The starting design is a 63-residue minibinder with three helices, set against the pyruvate carboxyltransferase domain of 4-hydroxy-2-oxovalerate aldolase 1 from a Mycobacterium species. Every structure and binding effect here is computed, not measured.

Target: VRMTDTSLRDGSHHKRHQFTKDEVGAIVAALDTAGVPVIEVTHGDGLGGSSFNYGFSKTPEQELIKLAAETAKEAKIAFLMLPGVGTKEDIKEAQNNGGSICRIATHCTEADVSIQHFGLARELGLETVGFLMMSHTIPPEKLAQQARIMADAGCQCVYVVDSAGALVLEGVRDRVAALVAELGDDAQVGFHGHENLGLGVANSVEAVRAGAKQIDGSCRRFGAGAGNAPVEALIGVFDKIGVKTGIDFFDIA

Starting binder: REFSEEEKEEAREFYRLIKRNGEKDGYNRLYYERLKEKVEEQGDEEGQYEVIEEYLDQVTNYI

Co-folded model of the target and the binder:
Amino acid sequence: VRMTDTSLRDGSHHKRHQFTKDEVGAIVAALDTAGVPVIEVTHGDGLGGSSFNYGFSKTPEQELIKLAAETAKEAKIAFLMLPGVGTKEDIKEAQNNGGSICRIATHCTEADVSIQHFGLARELGLETVGFLMMSHTIPPEKLAQQARIMADAGCQCVYVVDSAGALVLEGVRDRVAALVAELGDDAQVGFHGHENLGLGVANSVEAVRAGAKQIDGSCRRFGAGAGNAPVEALIGVFDKIGVKTGIDFFDIA
Amino acid sequence: REFSEEEKEEAREFYRLIKRNGEKDGYNRLYYERLKEKVEEQGDEEGQYEVIEEYLDQVTNYI
Repeated sequence: VRMTDTSLRDGSHHKRHQFTKDEVGAIVAALDTAGVPVIEVTHGDGLGGSSFNYGFSKTPEQELIKLAAETAKEAKIAFLMLPGVGTKEDIKEAQNNGGSICRIATHCTEADVSIQHFGLARELGLETVGFLMMSHTIPPEKLAQQARIMADAGCQCVYVVDSAGALVLEGVRDRVAALVAELGDDAQVGFHGHENLGLGVANSVEAVRAGAKQIDGSCRRFGAGAGNAPVEALIGVFDKIGVKTGIDFFDIA
Repeated sequence: REFSEEEKEEAREFYRLIKRNGEKDGYNRLYYERLKEKVEEQGDEEGQYEVIEEYLDQVTNYI
């Protein structure tokens, strides 16, 4: 299972916690040293989001991507964008600054708005990840149809995203399984869980058991938001059940 | 549903951003056109702000 740490983006969602460049550098170094394979570094609203004055970042997001890429020795740097908010120029600039994984999020009923963005990201040589937000709002078979749209456009991993923390174990299992069956070898499936019902970690275990290959989480030790599944707990549970992550629990705790 | 003036300003700023990007960049036109269609289907101003707020929530809260 490849884990993506979202502490730097999720932490930017919290209005009380804005990272300085020094803090970003220190967090990236700590995550990289712990063996975290992917570090997401974008304003909480994705590329371009800071332009409408939501106040989540003290440093322009492209500078943060550059700093993260220069700091990490092994980890890949991911950036998030939402069609409508981010532009093709934003994607090109993020790659020029050293971002290597382009993560594109849509509402789970609107995957088609991302087709051109996935095409561009693949043309540029970026690794691609897609997010189907609010995955609880449509049944598994319809979610799989949306995932196929993203995969056909060039998405290499499609995430079931529990945006509202509304899914329970079976709902996660059924959705992940539907995507795995639809996509086969064409793309991987990932899971992004929230803790609104206290089930983010448990749902992530169900997702891995149903065939998910990528899991998101945020580290509590950096003051990251309580909404995302905590990486510390995810690593501990995955170790207990024999799921390999490559992350050193004592380095991440 | 009642929206504060701050909430209304936030929604207008978001809509202007999405409109600007959709008119400038063909990559963002479909997203803009869908938001616009849903906003224009509303029978009153409060419904329009509610639709815009739903889209804004996706950006700010749902990842």

The binder's first helix leans on the target's Phe52 and its Gly84–Val85 loop. The second runs from that loop along a target helix spanning Asp112 to Leu120. The third passes the target's Glu110 and Asp45, and its tail reaches strand residues such as Met133.

How does N28Q affect binding? The binder's Asn28, in the second helix, hydrogen-bonds to the target's His117 and the backbone of Gly84 and Gly86. Predicted binding weakens. Glutamine keeps the backbone bonds but loses His117, so one extra carbon probably spoils the fit.

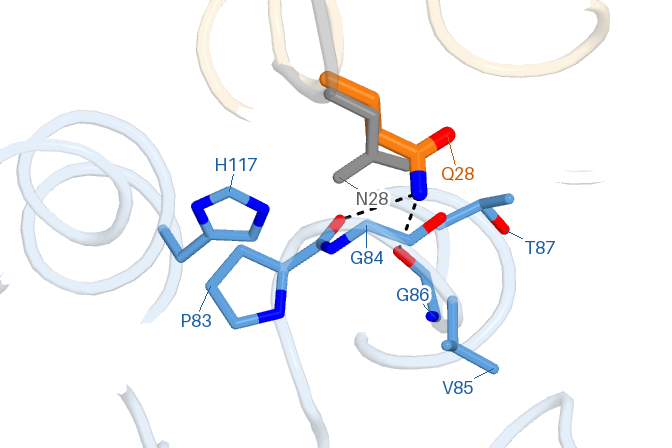
N28Q near target Gly84, Gly86 and His117, with the old side chain gray, the new one orange and target residues blue. Here and below, any dashes link polar atoms that lie close in one sampled model; only those that persist from model to model count as bonds in the text.

Is it true that R34L+I63Y changes binding very little? Binder Arg34, in the second helix, forms a salt bridge with target Asp112, while the terminal Ile63 nestles among target Arg9, Leu80, Leu82, Phe131 and Met133. No, predicted binding deteriorates sharply, and no reliable bound arrangement emerges. Leucine cannot make the salt bridge and tyrosine may crowd the pocket, but either could be responsible.

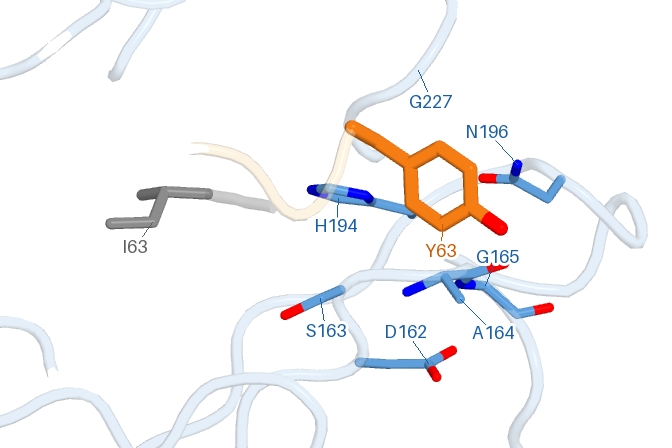
I63Y laid onto the earlier design's pose, near target Ser163, His194 and Asn196.

What is the verdict on I18W+Q58D? The binder's Ile18, in the first helix, covers target Gly84 and Val85, and its Gln58, in the third, lies against His107 and Met133. The pair is predicted to be detrimental. Tryptophan extends to target Pro83, while aspartate gives up glutamine's contacts and sits near the negative Glu110. Repulsion is plausible, though this mutant cannot separate the two mutations.

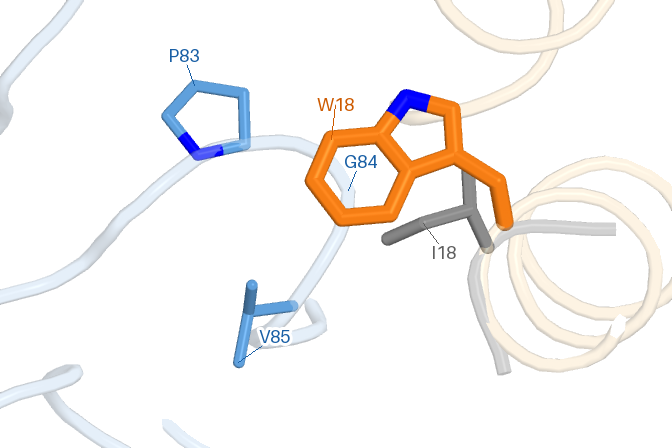
I18W beside target Pro83, Gly84 and Val85.

Does A11L+L56Y leave affinity intact? Binder Ala11, in the first helix, has no steady target contact, and Leu56, in the third, rests on target Phe52. Predicted affinity actually increases, making this the best design so far. Leu11 still has no steady partner, and Tyr56 only grazes target Asn53. Elsewhere, binder Asp25 moves away from the like-charged Glu89, and Ile63 gains a backbone hydrogen bond to His194. A subtle repositioning may help, but neither mutation can be credited alone.

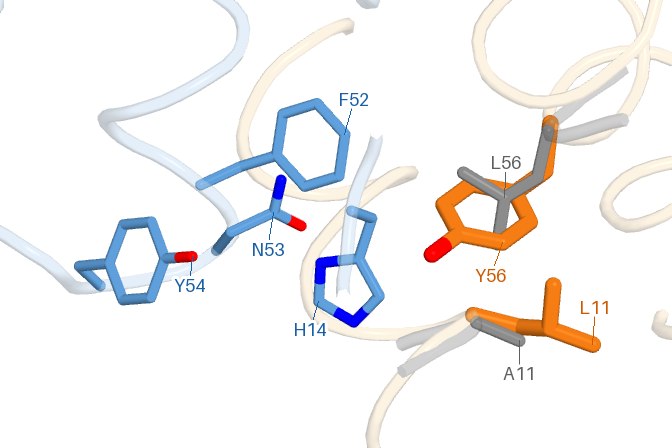
L56Y and A11L, with target Phe52, Asn53 and Tyr54.

What affinity change is expected for N28Y? This replaces the binder asparagine that links the target's glycine-rich loop to His117. A large decrease, with no dependable docking. As with glutamine, the site seems to need asparagine's short reach and bonding geometry.

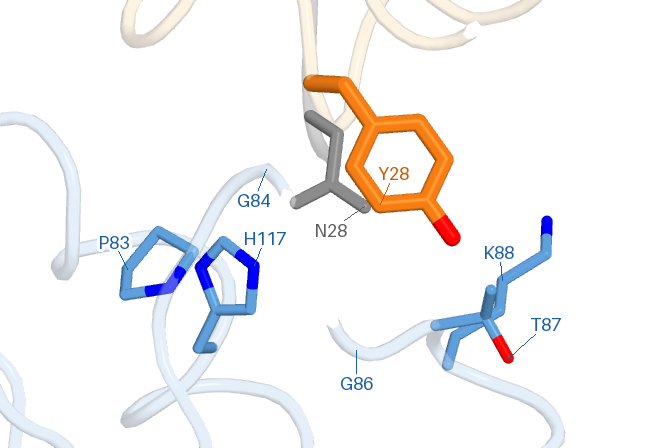
N28Y near target Gly84, Gly86 and His117.

What does L30E do to binding strength? Binder Leu30, in the second helix, sits against target Asp112 and Val113. Predicted strength decreases. Glutamate merely brushes Val113, and binder Tyr31 loses that contact too. An acid is probably a poor cover for a greasy valine next to an aspartate.

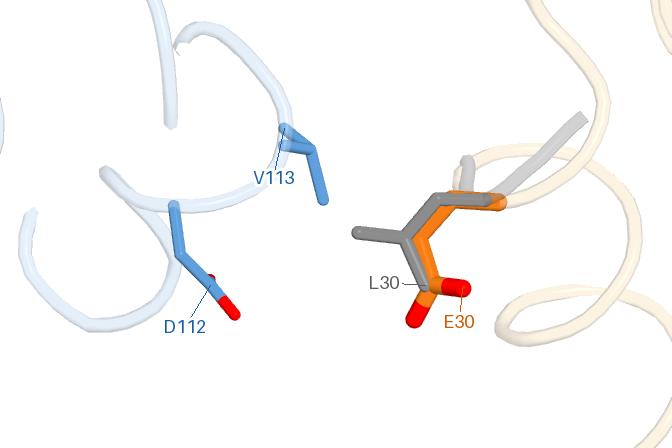
L30E beside target Asp112 and Val113.

Does Y62H change binding only a little? Tyr62, in the binder's tail, touches target Met133, Met134 and Ser163, with a backbone hydrogen bond to the serine. Yes, predicted binding is about the same, and tyrosine stays. Histidine only skims target Ser12, Met133 and His194, which suggests that tyrosine's particular contacts are dispensable.

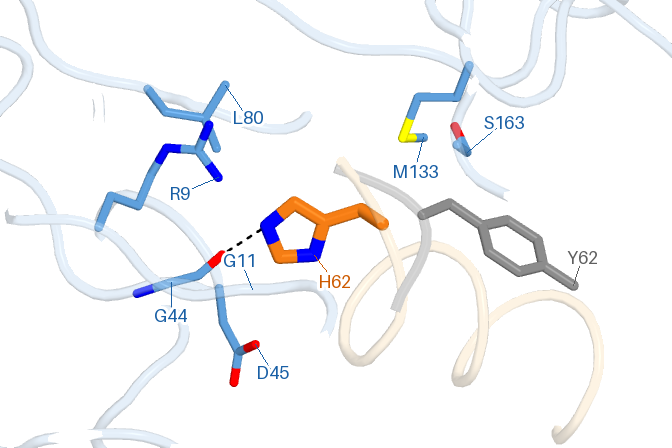
Y62H near target Arg9, Met133 and Ser163.

How does I18Q+Y27Q fare? Binder Ile18 covers target Gly84 and Val85, while Tyr27, in the second helix, lies across Lys88, Gln116, His117 and Leu120. The computed effect is detrimental. Gln18 hydrogen-bonds to the Gly84 backbone but leaves Val85, and Gln27 misses Leu120. Making two largely nonpolar side chains polar may cost more than the new bond repays, though their shares are unknown.

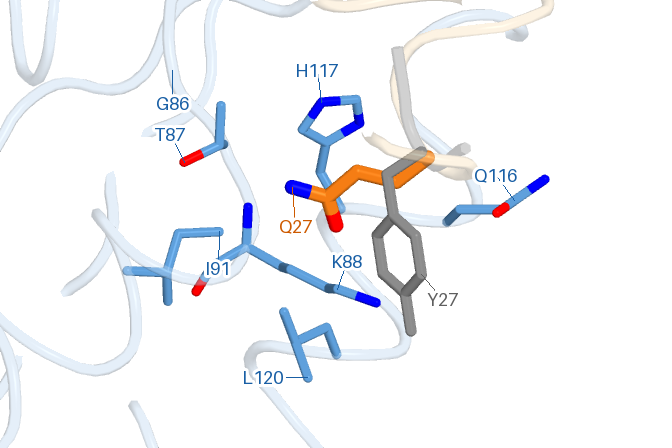
Y27Q among target Lys88, Gln116, His117 and Leu120.

Does affinity survive D25A+Y56E? Asp25, in the binder's first loop, touches target Thr87 and hydrogen-bonds to the Lys88 backbone, while binder Tyr56 grazes Asn53. No, predicted affinity drops steeply, leaving no trustworthy pose. Alanine cannot make that bond, and glutamate would bring charge near target Phe52. Either or both could matter.

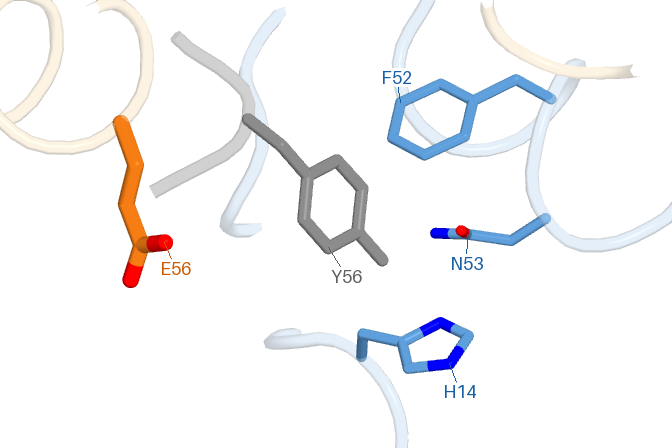
Y56E laid onto the earlier design's pose, near target His14, Phe52 and Asn53.

What change should we expect from E13F? Binder Glu13, in the first helix, makes only glancing contact with target Phe52. A decrease in predicted affinity. Phenylalanine settles against target Ser51 and Phe52, while binder Asp25 loses Thr87. The added contact looks favorable, so the contacts offer no clear explanation.

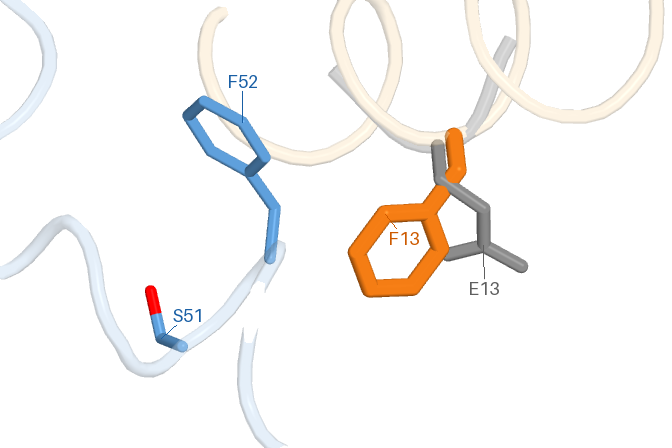
E13F beside target Ser51 and Phe52.

What is the impact of Y27I? Binder Tyr27 spans target Lys88, Gln116, His117 and Leu120. Predicted binding strengthens, and the mutation joins A11L+L56Y in the best design so far. Isoleucine keeps all but Leu120. Gln27 touched the same residues in a weaker double mutant, so contacts alone don't explain the gain. A compact, nonpolar side chain may simply fit better.

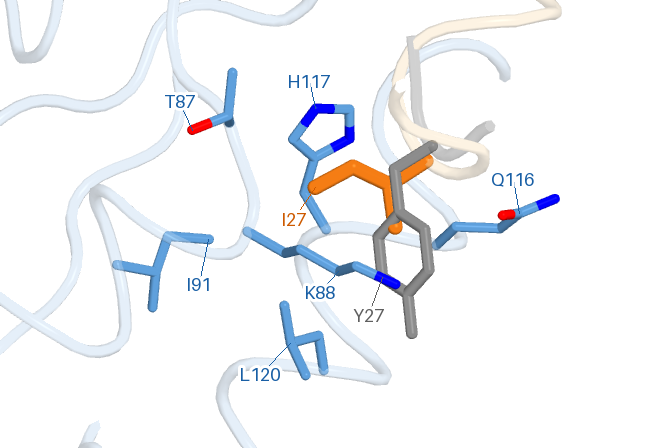
Y27I among target Lys88, Gln116, His117 and Leu120.

Is it true that I18W on its own makes little difference? Binder Ile18 still covers target Gly84 and Val85. No, modelled binding deteriorates. Tryptophan keeps only Gly84, binder Tyr31 loses that glycine, and the salt bridge to target Glu110 passes from binder Lys38 to Arg34. Tyr31 also lost Gly84 in the earlier tryptophan mutant, suggesting that the big ring displaces its neighbor.

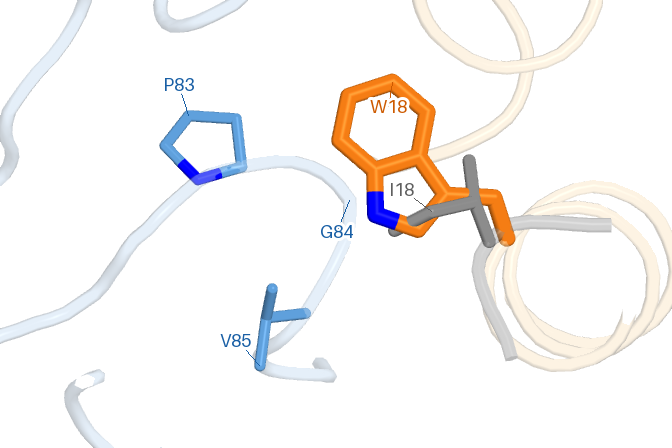
I18W against target Pro83, Gly84 and Val85.

What is the verdict on N21K? Binder Asn21, in the first helix, hydrogen-bonds to the backbone of target Gly84 and Val85. It is predicted to be detrimental. Lysine keeps the Val85 bond and reaches Thr87 but loses Gly84. A short amide seems better shaped to hold both backbone partners.

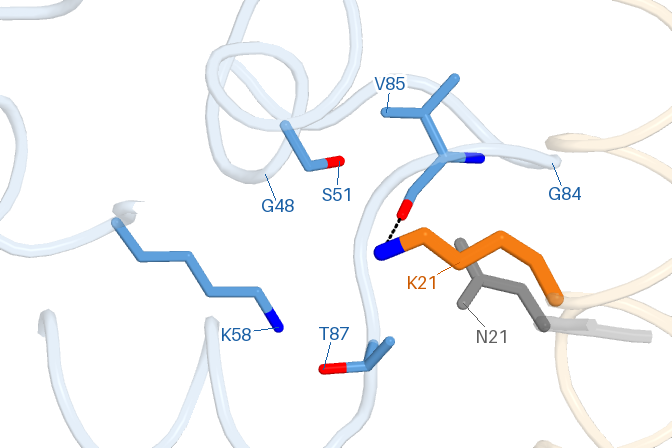
N21K near target Gly84, Val85 and Thr87.

Does D25A alone leave affinity intact? Binder Asp25 touches target Thr87 and bonds to the Lys88 backbone, but also sits near the negative Glu89. No, predicted affinity drops. Alanine makes no lasting contact, so aspartate's grip on the loop apparently outweighs any repulsion.

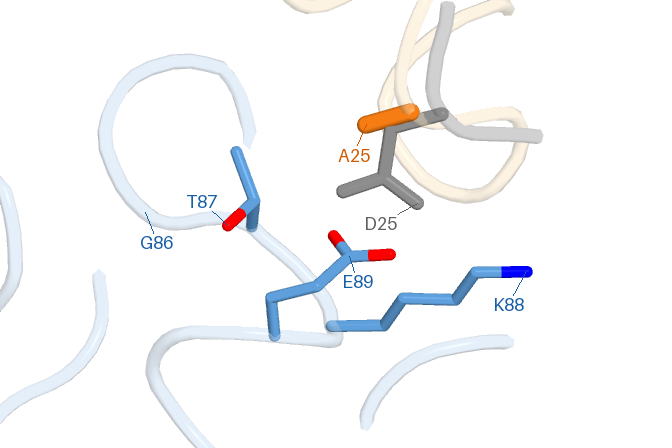
D25A beside target Thr87, Lys88 and Glu89.

What affinity change is expected for Y31W+V59L? Binder Tyr31, in the second helix, meets target Pro83, Gly84 and Val113, and Val59, in the third, meets Asp45, Leu82 and Val85. A decrease. Tryptophan keeps its partners, but leucine retains only Leu82, and binder Lys38 and Tyr55 lose contacts with target Glu110. Extra bulk at either site may push the helices out of place.

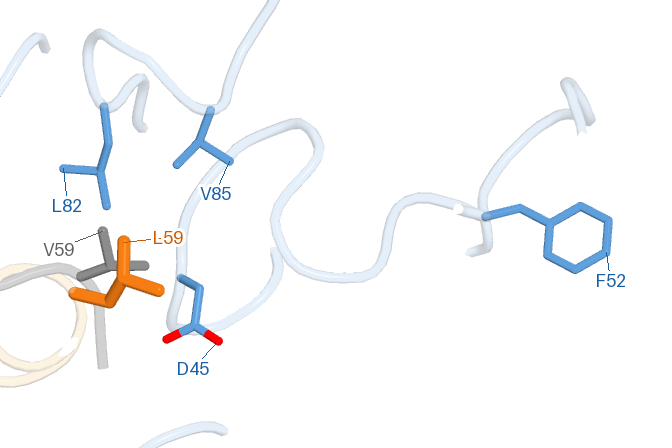
V59L among target Asp45, Phe52, Leu82 and Val85.

The best design overall carries A11L+Y27I+L56Y. It is predicted to bind far better than the start, with a confidently modelled interface in which Tyr56 now rests on target Phe52.

Final binder: REFSEEEKEELREFYRLIKRNGEKDGINRLYYERLKEKVEEQGDEEGQYEVIEEYYDQVTNYI

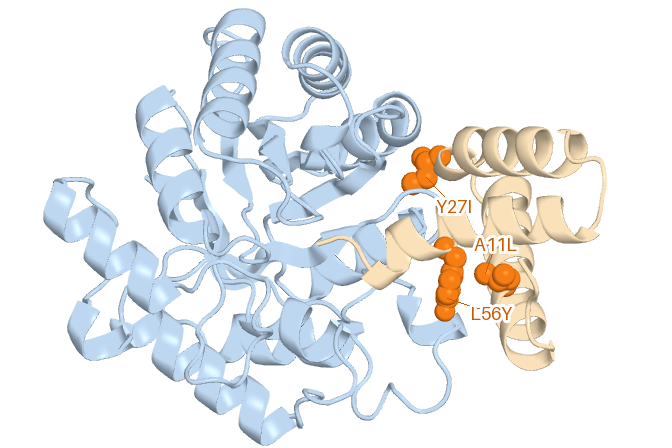
The final complex, with the target pale blue, the binder pale orange and the side chains that differ from the start as orange spheres.

So what does this target want? The predictions favor short polar side chains along its Gly84–Lys88 loop: asparagine at binder positions 21 and 28, and aspartate at 25. Around them, they favor modest nonpolar groups, with isoleucine at 18 over target Val85, isoleucine at 27 against Gln116 and His117, and leucine at 30 over Val113. Leu11 and Tyr56 are favored as a pair, while position 62 tolerates histidine.

The modelled interface also keeps binder Arg34 and Lys38 opposite target Asp112 and Glu110, along with the packing of Tyr31, Val59 and Ile63, though none was tested alone. The predictions argue against longer side chains at 21 and 28, large rings at 13 and 18, and acids near the target's Asp112 or, less certainly, Glu110.